Nanobody replacements against a Melainabacteria COQ10 START domain protein

Target, a coenzyme Q-binding protein COQ10 START domain-containing protein from a Candidatus Melainabacteria bacterium: MQRGILTSLAVGAIISASISAPQSAFAKCEKFPGVTDHITVQAEPRIVYECIRELRYKPGSNVKELRATDHEATLEEHFTDLPIVKTAKCTYVEKYTCDKEVAYKMVSSDKFKAFEGKWELNQLPGEKATDVSLQSFVLLDLPVPFLRQLTNTQTIKGVKERLAEVKKLAEAKATASAGTTK

Starting binder, a 126-residue nanobody: QVQLQESGGGLVMTGGSLRLSCAVSGRNINGLYIAWFRQAPGKEREFVSGMSWLSGSTYSADSVKDRFTISRDKTKNTVYLQMNSLKPEDTAVYYCAAVYAAMLYNLYDPSEYDYWGQGTQVTVSS

Co-folded model of the target and the binder:
């Protein structure tokens, strides 16, 4: 099954775009072809931002840094235990805006036709809480009937899982930073 | 999977300096939080100083923050603890410890650290 595609933080879920044509047939307005979801995290953006980046390197991940600067990195990731395809290699660029955004986009892959996404962080006014958004778009290059419907289900589930994972880690670290951990 | 090797311990006079090194090897080093703990005779291990490998952010216990500095060299995969103005109270076995930062909730708690070096003795004489 395709559940293993969603076991890595760096892998966006496989998705199919929901396309809404504009009311004028002559305007070419494109919506993001993937899935977007968000969650409220009881931690300031800096803590959330650091957690998002650290989770890329959790146990089980196989990520190699090919190049890096303060603002971007070129990464090669080897995904294992994926359903159907078993493994995939993906080279992608990840761009950083401190405490605000982590965006990534595929350069090349042996199994993916598209792999991209974006984390966006917006602090709630007057609070130590952050609205954390993740959008994700992944396409496999496979001639399989109903692949988009199946991948859309796994994509939604994977996005929700990654958002929950970030929430759990960031809220725990925010409590520890306050020095009031039980 | 992750291995840590300390070096640089020894005997030093009060007021002197030492630099400890922790060579790090293994998978996903970028994801590690690496810390120094110390254990004096008859005492429990205590947090000294630590840093995130990925961000370079550092944190030091109040008792040492004015005298000890943690740093890293990415080309040598090594973390350093520069210890200045040493006191007899700093006499201890110093351990390098690591854990993936995604698994670390309380940086002062040695039970949260999965990987440990063998330790290096630091002795500060009067």
């Amino acid at each position: 099954m395709q559940r293993g595609i969603l076991t890595s933080l760096a892998v966006g879920a496989i998705i199919s775009a929901s396309i809404s044509a504009p009311q004028s047939a002559f305007a070419k307005c494109e919506k993001f072809p993937g899935v977007t979801d968000h969650i409220t995290v009881q931690a300031e953006p800096r803590i959330v931002y650091e957690c998002i980046r650290e989770l890329r390197y959790k146990p089980g991940s196989n990520v190699k840094e090919l190049r890096a600067t303060d603002h971007e990195a070129t990464l090669e990731e080897h995904f294992t235990d994926l359903p159907i395809v078993k493994t995939a290699k993906c080279t992608y660029v990840e761009k950083y805006t401190c405490d605000k955004e982590v965006a990534y986009k595929m350069v090349s892959s042996d199994k993916f036709k598209a792999f991209e996404g974006k984390w966006e962080l917006n602090q709630l006014p007057g609070e130590k809480a952050t609205d954390v958004s993740l959008q994700s778009f992944v396409l496999l290059d496979l001639p399989v009937p109903f692949l988009r419907q199946l991948t859309n289900t796994q994509t939604i589930k994977g996005v929700k899982e990654r958002l929950a994972e970030v929430k759990k880690l960031a809220e725990a670290k925010a409590t520890a930073s306050a020095g009031t951990t039980k | 999977q992750v291995q840590l090797q300390e070096s640089g311990g020894g005997l030093v006079m009060t007021g002197g300096s030492l630099r400890l090194s922790c060579a790090v090897s293994g998978r996903n080093i970028n994801g590690l939080y690496i810390a120094w703990f110390r254990q004096a005779p008859g005492k429990e291990r205590e947090f000294v100083s630590g840093m995130s490998w990925l961000s370079g952010s550092t944190y030091s216990a109040d008792s040492v923050k004015d005298r000890f500095t943690i740093s890293r060299d990415k080309t040598k995969n090594t973390v350093y603890l520069q210890m200045n103005s040493l006191k007899p109270e700093d006499t201890a076995v110093y351990y390098c410890a690591a854990v993936y930062a995604a698994m670390l909730y309380n940086l002062y708690d040695p039970s949260e650290y999965d990987y440990w070096g063998q330790g290096t003795q630091v002795t500060v004489s009067s």

The site covered two helical stretches of the target and an adjoining loop. From CDR1, binder N28 hydrogen-bonded to the backbone of target K58 and S61, and binder N30 to target Y57. In CDR2, L54 lay against target R53, E54 and Y57. CDR3 reached from target P59 across to L169, A172 and K173. Numbering is sequential along each chain and follows no antibody scheme.

Nothing was measured: all structures and outcomes here were computed predictions.

1. The first mutant changed N to D at position 106 and L to F at position 107, two CDR3 residues without steady target contacts. Think of the pair as a predicted upgrade to binding; it became the parent sequence. Neither new residue held a steady contact either, so the contacts did not explain the gain.

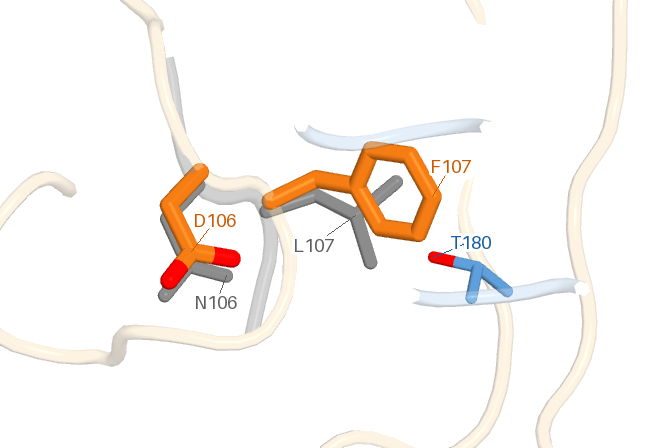
N to D at position 106 and L to F at position 107 near target T180, with old side chains gray, new ones orange and target residues blue. The close-ups each come from a single predicted structure, whose polar contacts are dashed; the text goes by what most predictions agree on, which may be fewer bonds.

2. This mutant combined A to V at position 101 with Y to A at position 105. A101 had touched target E54 and made a backbone hydrogen bond to target K173, while Y105 lay on target L169 and A172. The predicted annotation was affinity-reducing, and the parent sequence was kept. The pose shifted, V101 touched target E54 and L169 without the K173 bond, and A105 only grazed target A172. Losing either the bond or the ring's nonpolar packing could have contributed.

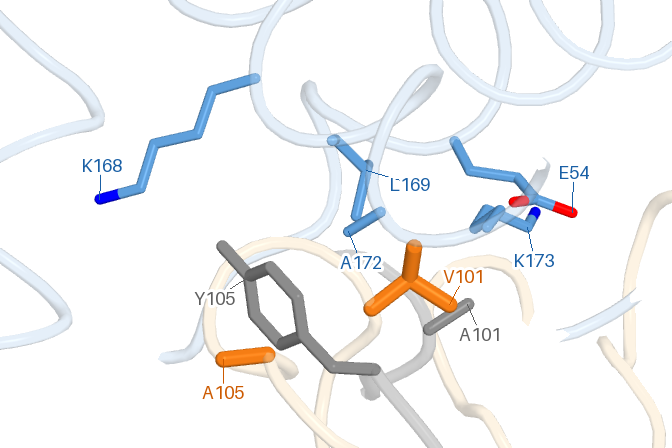
A to V at position 101 and Y to A at position 105, with target E54, L169, A172 and K173.

3. A to V at position 101 was next paired with M to N at position 103, where methionine had rested on target P59. Carrying both, the binder was predicted to bind worse than the parent sequence, so neither was kept. V101 again touched target E54 and L169 but lacked the K173 bond, N103 had no steady contact, and binder A102 left target L55. Blame could not be assigned from this mutant alone.

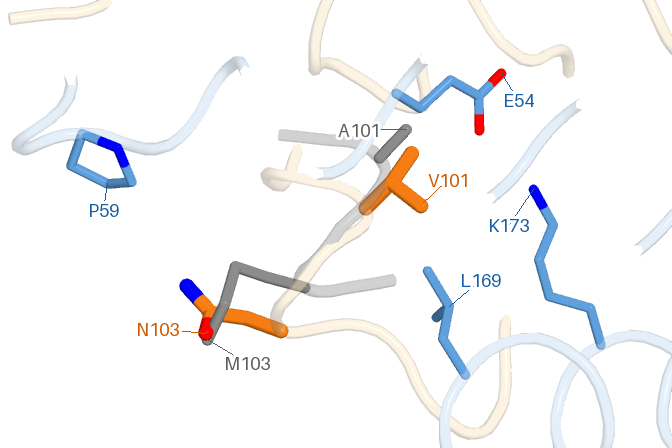
A to V at position 101 and M to N at position 103, with target E54, P59, L169 and K173.

4. A to V at position 101, beside target E54 and K173, was then made alone. Weaker binding was computed, and alanine stayed. Valine still touched target E54, but its backbone bond to K173 was gone and binder L54 came off target Y57, despite new CDR1 bonds to the target loop. The branched side chain was probably too bulky for the backbone to sit as before.

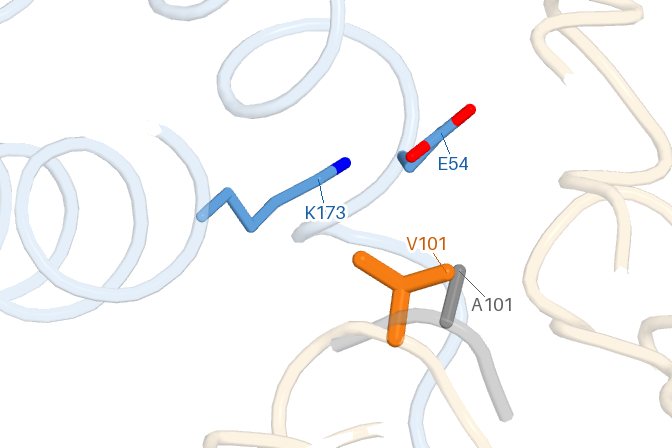
A to V at position 101, with target E54 and K173.

5. Y to A at position 105 came with E to D at position 112. The tyrosine had covered target L169 and A172, and the glutamate had no lasting contact. This amounted to a predicted downgrade and was dropped. Neither new residue engaged the target. Loss of the ring's packing, with nothing gained in return, was the likeliest cause, although the replacements were not separated.

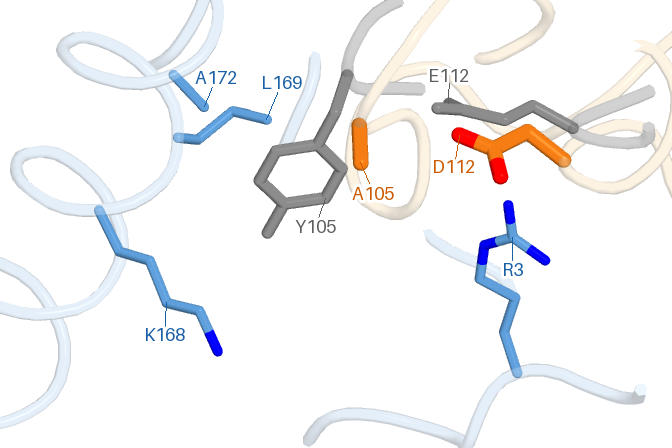
Y to A at position 105 and E to D at position 112, with target R3, K168, L169 and A172.

6. Y to H at position 59 altered a CDR2 residue that had only brushed target R46 and S177. The modelled annotation was affinity-neutral, and tyrosine was retained. Histidine still brushed target S177, suggesting that the position was too peripheral in this pose for the smaller ring to matter.

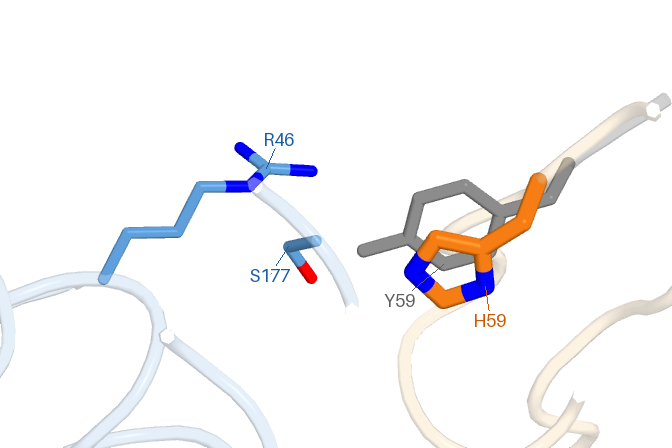
Y to H at position 59, with target R46 and S177.

7. A to G at position 102 removed a methyl group that had sat against target L55 and K58. With glycine, the binder was expected to bind like the parent sequence, which stayed unchanged. G102 lightly touched target L55 and L169, and binder R27 gained a hydrogen bond to the backbone of target S61, perhaps offsetting the reduced packing.

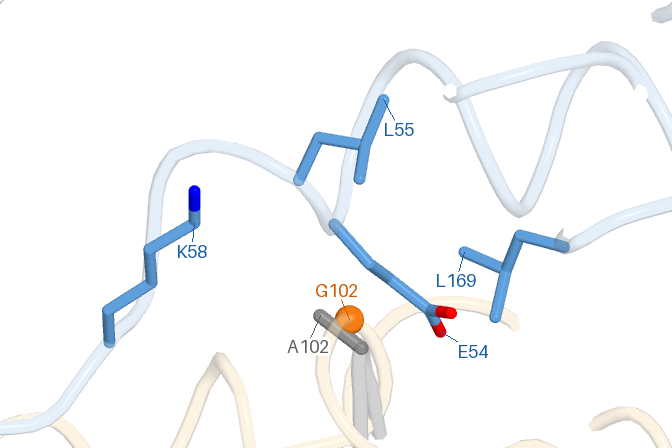
A to G at position 102, with target E54, L55, K58 and L169.

8. S to N at position 111 changed a CDR3 residue with no stable target contact. Binding was computed to be unaltered, and serine stayed. Asparagine also remained off the target, which probably explained the tolerance. A new hydrogen bond from binder S55 to target E50 brought no evident benefit.

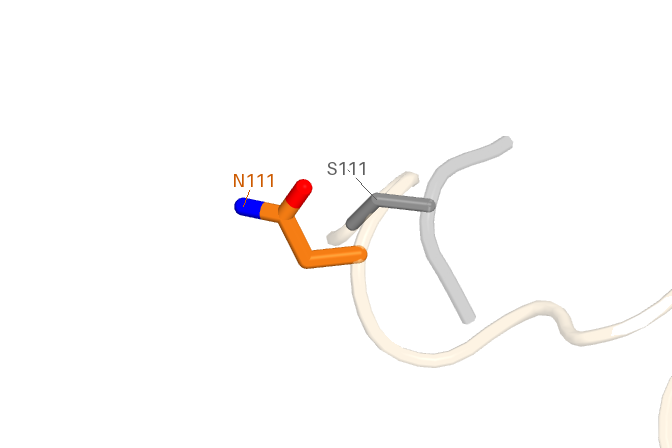
S to N at position 111, with no target residue near enough to draw.

9. Y to I at position 33, in CDR1, was combined with Y to A at position 105. Y33 had no steady contact, whereas Y105 lay on target L169 and A172. Think of this mutant as a modelled upgrade; it became the parent sequence. I33 grazed target E54 and K173, and A105 grazed target K168 and A172. The pose shifted: binder R27 and N28 gained hydrogen bonds to the backbone of target S61 and K58, respectively, and N28 settled against target Y57. Binder L54, A101 and A102 lost their respective contacts with target Y57, K173 and L55. Since A105 had appeared in two poorer mutants, the gain plausibly depended on I33, or on removing both rings so that the binder could reseat.

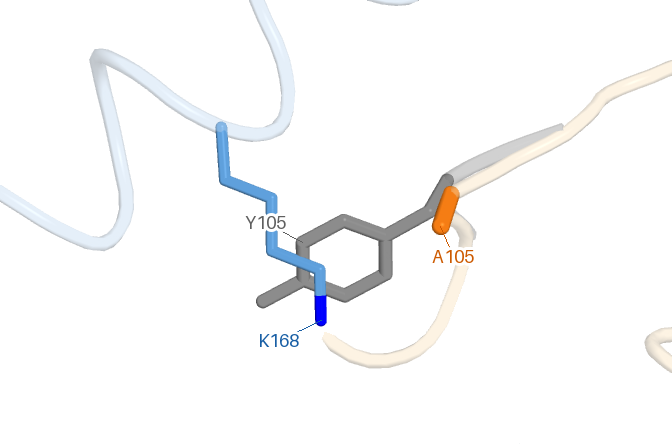
Y to A at position 105 near target K168, with the old binder laid onto the new pose.

10. M to N at position 103 was made alone, at a methionine that now touched target R3 and P59. Its predicted annotation was affinity-enhancing, and it entered the parent sequence. N103 only skimmed target P59, so the contacts offered no clear explanation. The same replacement had been part of the poorer mutant 3, but alongside V101 and on an earlier parent sequence.

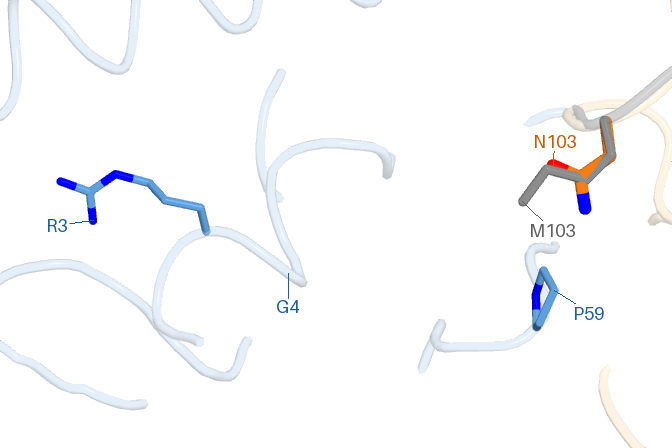
M to N at position 103, with target R3, G4 and P59.

11. This mutant carried Y to W at position 100 and F to L at position 107. Y100 had lain along target K58 and P59, and F107 by now sat on target A172, K173 and A176. The binder was predicted to bind worse than the parent sequence, which was retained. W100 kept only target P59 and L107 had no steady contact, although binder L104 gained packing against target L169. Both original rings may have fitted their surfaces better.

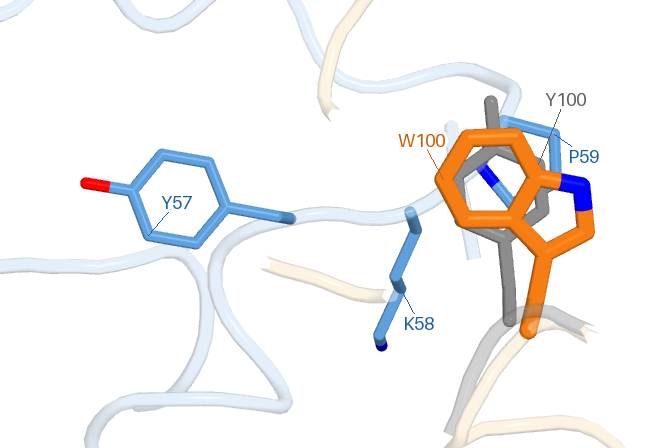
Y to W at position 100, with target Y57, K58 and P59.

12. S to N at position 55 accompanied F to L at position 107. S55 had touched target E50, and F107 target A172, K173 and A176. Far weaker binding was computed, and the mutant was discarded. N55 added hydrogen bonds to target E54 and the E50 backbone, but L107 kept only target A176. Binder S52 lost its bond to target K173, and binder Y59 and Y100 left target A176 and K58, respectively. The new bonds apparently could not repay these scattered losses.

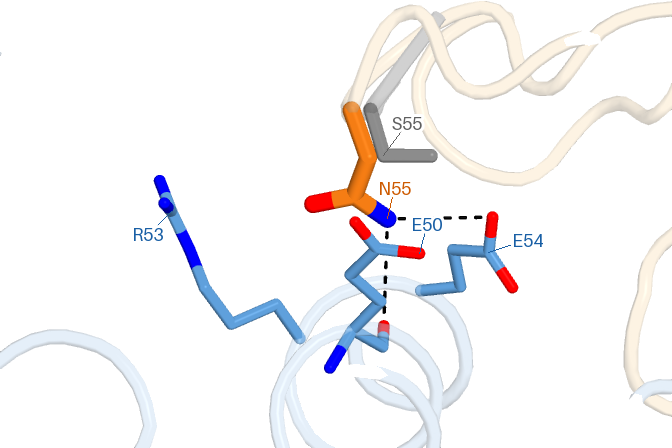
S to N at position 55, with target E50, R53 and E54.

13. L to S at position 54 was paired with F to R at position 107. L54 had leaned on target R53 and E54, and F107 on target A172, K173 and A176. The result was a large predicted downgrade, not carried forward. The binder could not be placed reliably, leaving its new contacts unknown. Removing two hydrophobic side chains and putting a positive charge near target K173 were possible causes.

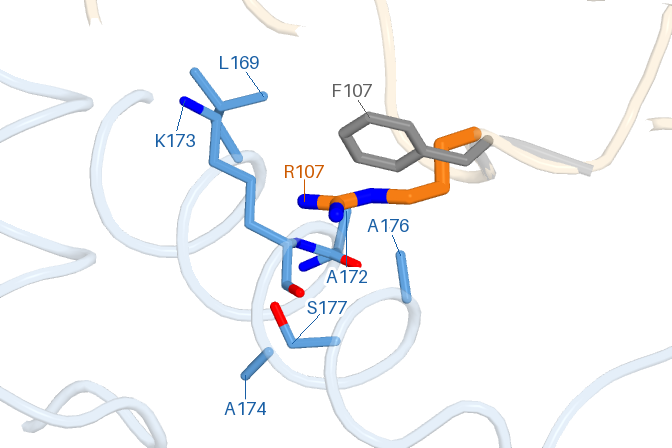
F to R at position 107, with the mutant laid onto the earlier pose beside target L169, A172, K173 and A176.

14. Y to H at position 108 replaced a ring that had rested on target A176 and T181. The computed annotation was affinity-neutral, and tyrosine stayed. H108 made only glancing contact with target T180, suggesting that the tyrosine's packing at this edge contributed little.

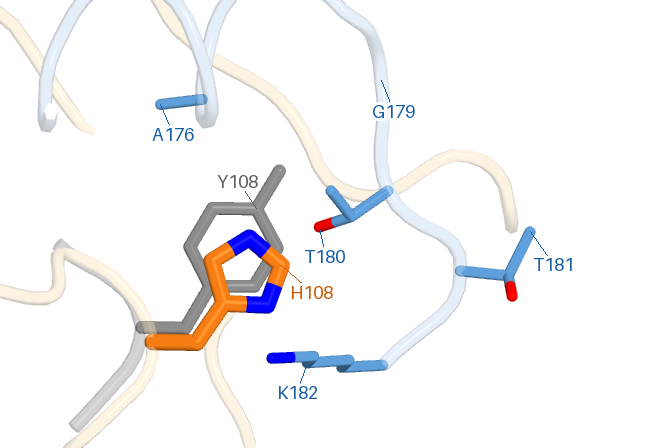
Y to H at position 108, with target A176, T180 and T181.

15. L to F at position 32 came with L to P at position 104. L32 had grazed target E54, and L104 target K168 and L169. Carrying these, the binder was predicted to bind far worse than the parent sequence, and both were rejected. No dependable pose emerged. Proline may have distorted the CDR3 backbone, or phenylalanine may have crowded CDR1.

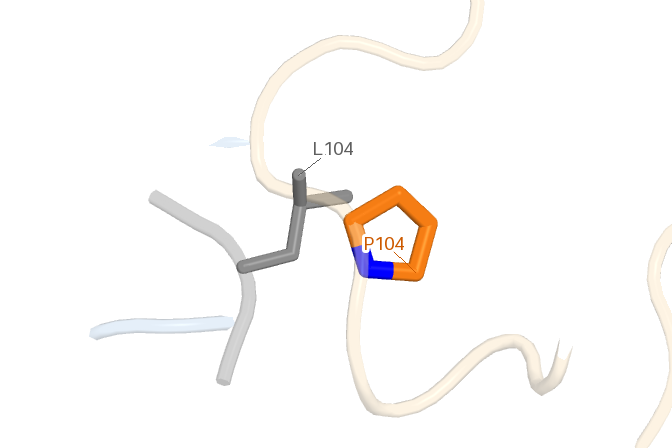
L to P at position 104, with no target residue within drawing distance.

16. Y to L at position 100 was combined with Y to K at position 108. Y100 had contacted target K58 and P59, and Y108 target A176 and T181. Much weaker binding was computed, and the parent sequence stood. L100 kept only target P59, and K108 made no steady contact. Binder N28 lost its bond to target S61, while binder Y59 and F107 left target A176 and A172, respectively. Tolerance of H108 pointed toward position 100, but lysine's charge could also have mattered.

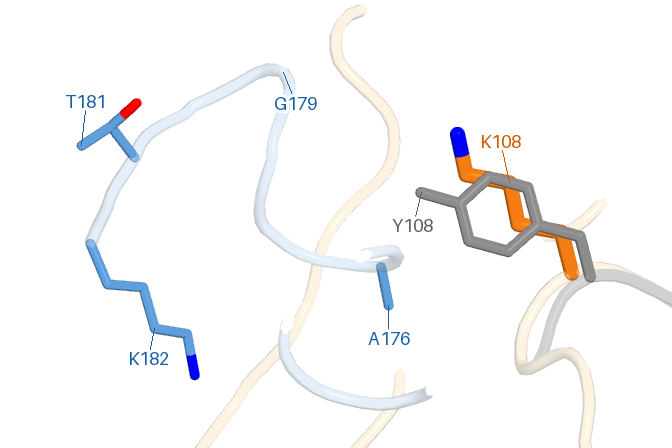
Y to K at position 108, with target A176, G179, T181 and K182.

The best design was mutant 10, carrying I33, N103, A105, D106 and F107. It was predicted to bind far better than the starting binder, with a confidently modelled interface.

Final sequence: QVQLQESGGGLVMTGGSLRLSCAVSGRNINGLIIAWFRQAPGKEREFVSGMSWLSGSTYSADSVKDRFTISRDKTKNTVYLQMNSLKPEDTAVYYCAAVYAANLADFYDPSEYDYWGQGTQVTVSS

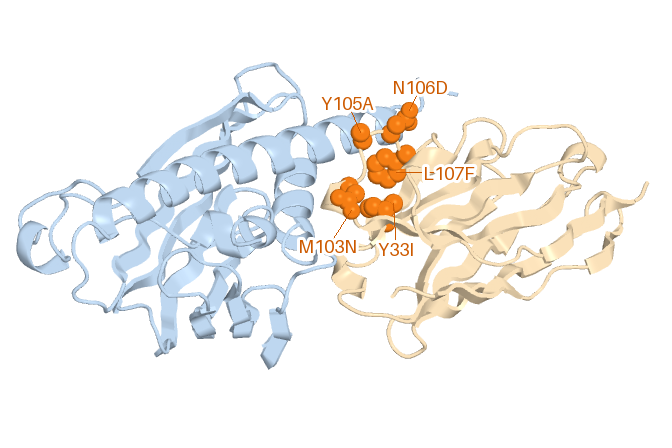
The final complex, with the target pale blue, the binder pale orange and side chains that differ from the start as orange spheres.

Overall, the predictions favored a binder that held the target loop and both helical stretches. At the loop, polar binder R27 and N28 hydrogen-bonded to the target backbone, and binder Y100 spanned target K58 and P59. Against target E50, R53 and E54, the binder offered small hydroxyl side chains at 52, 55 and 57 and a leucine at 54. Target A172, K173 and A176 were covered by the binder's aromatic F107, Y59 and Y108, although each tyrosine tolerated histidine when tested.

The predictions also favored a small alanine at binder position 101, I33 together with A105, and, on that background, asparagine at 103. They disfavored valine at 101 and, on evidence from paired replacements only, giving up Y100 or F107, introducing S54 or N55, or combining F32 with P104.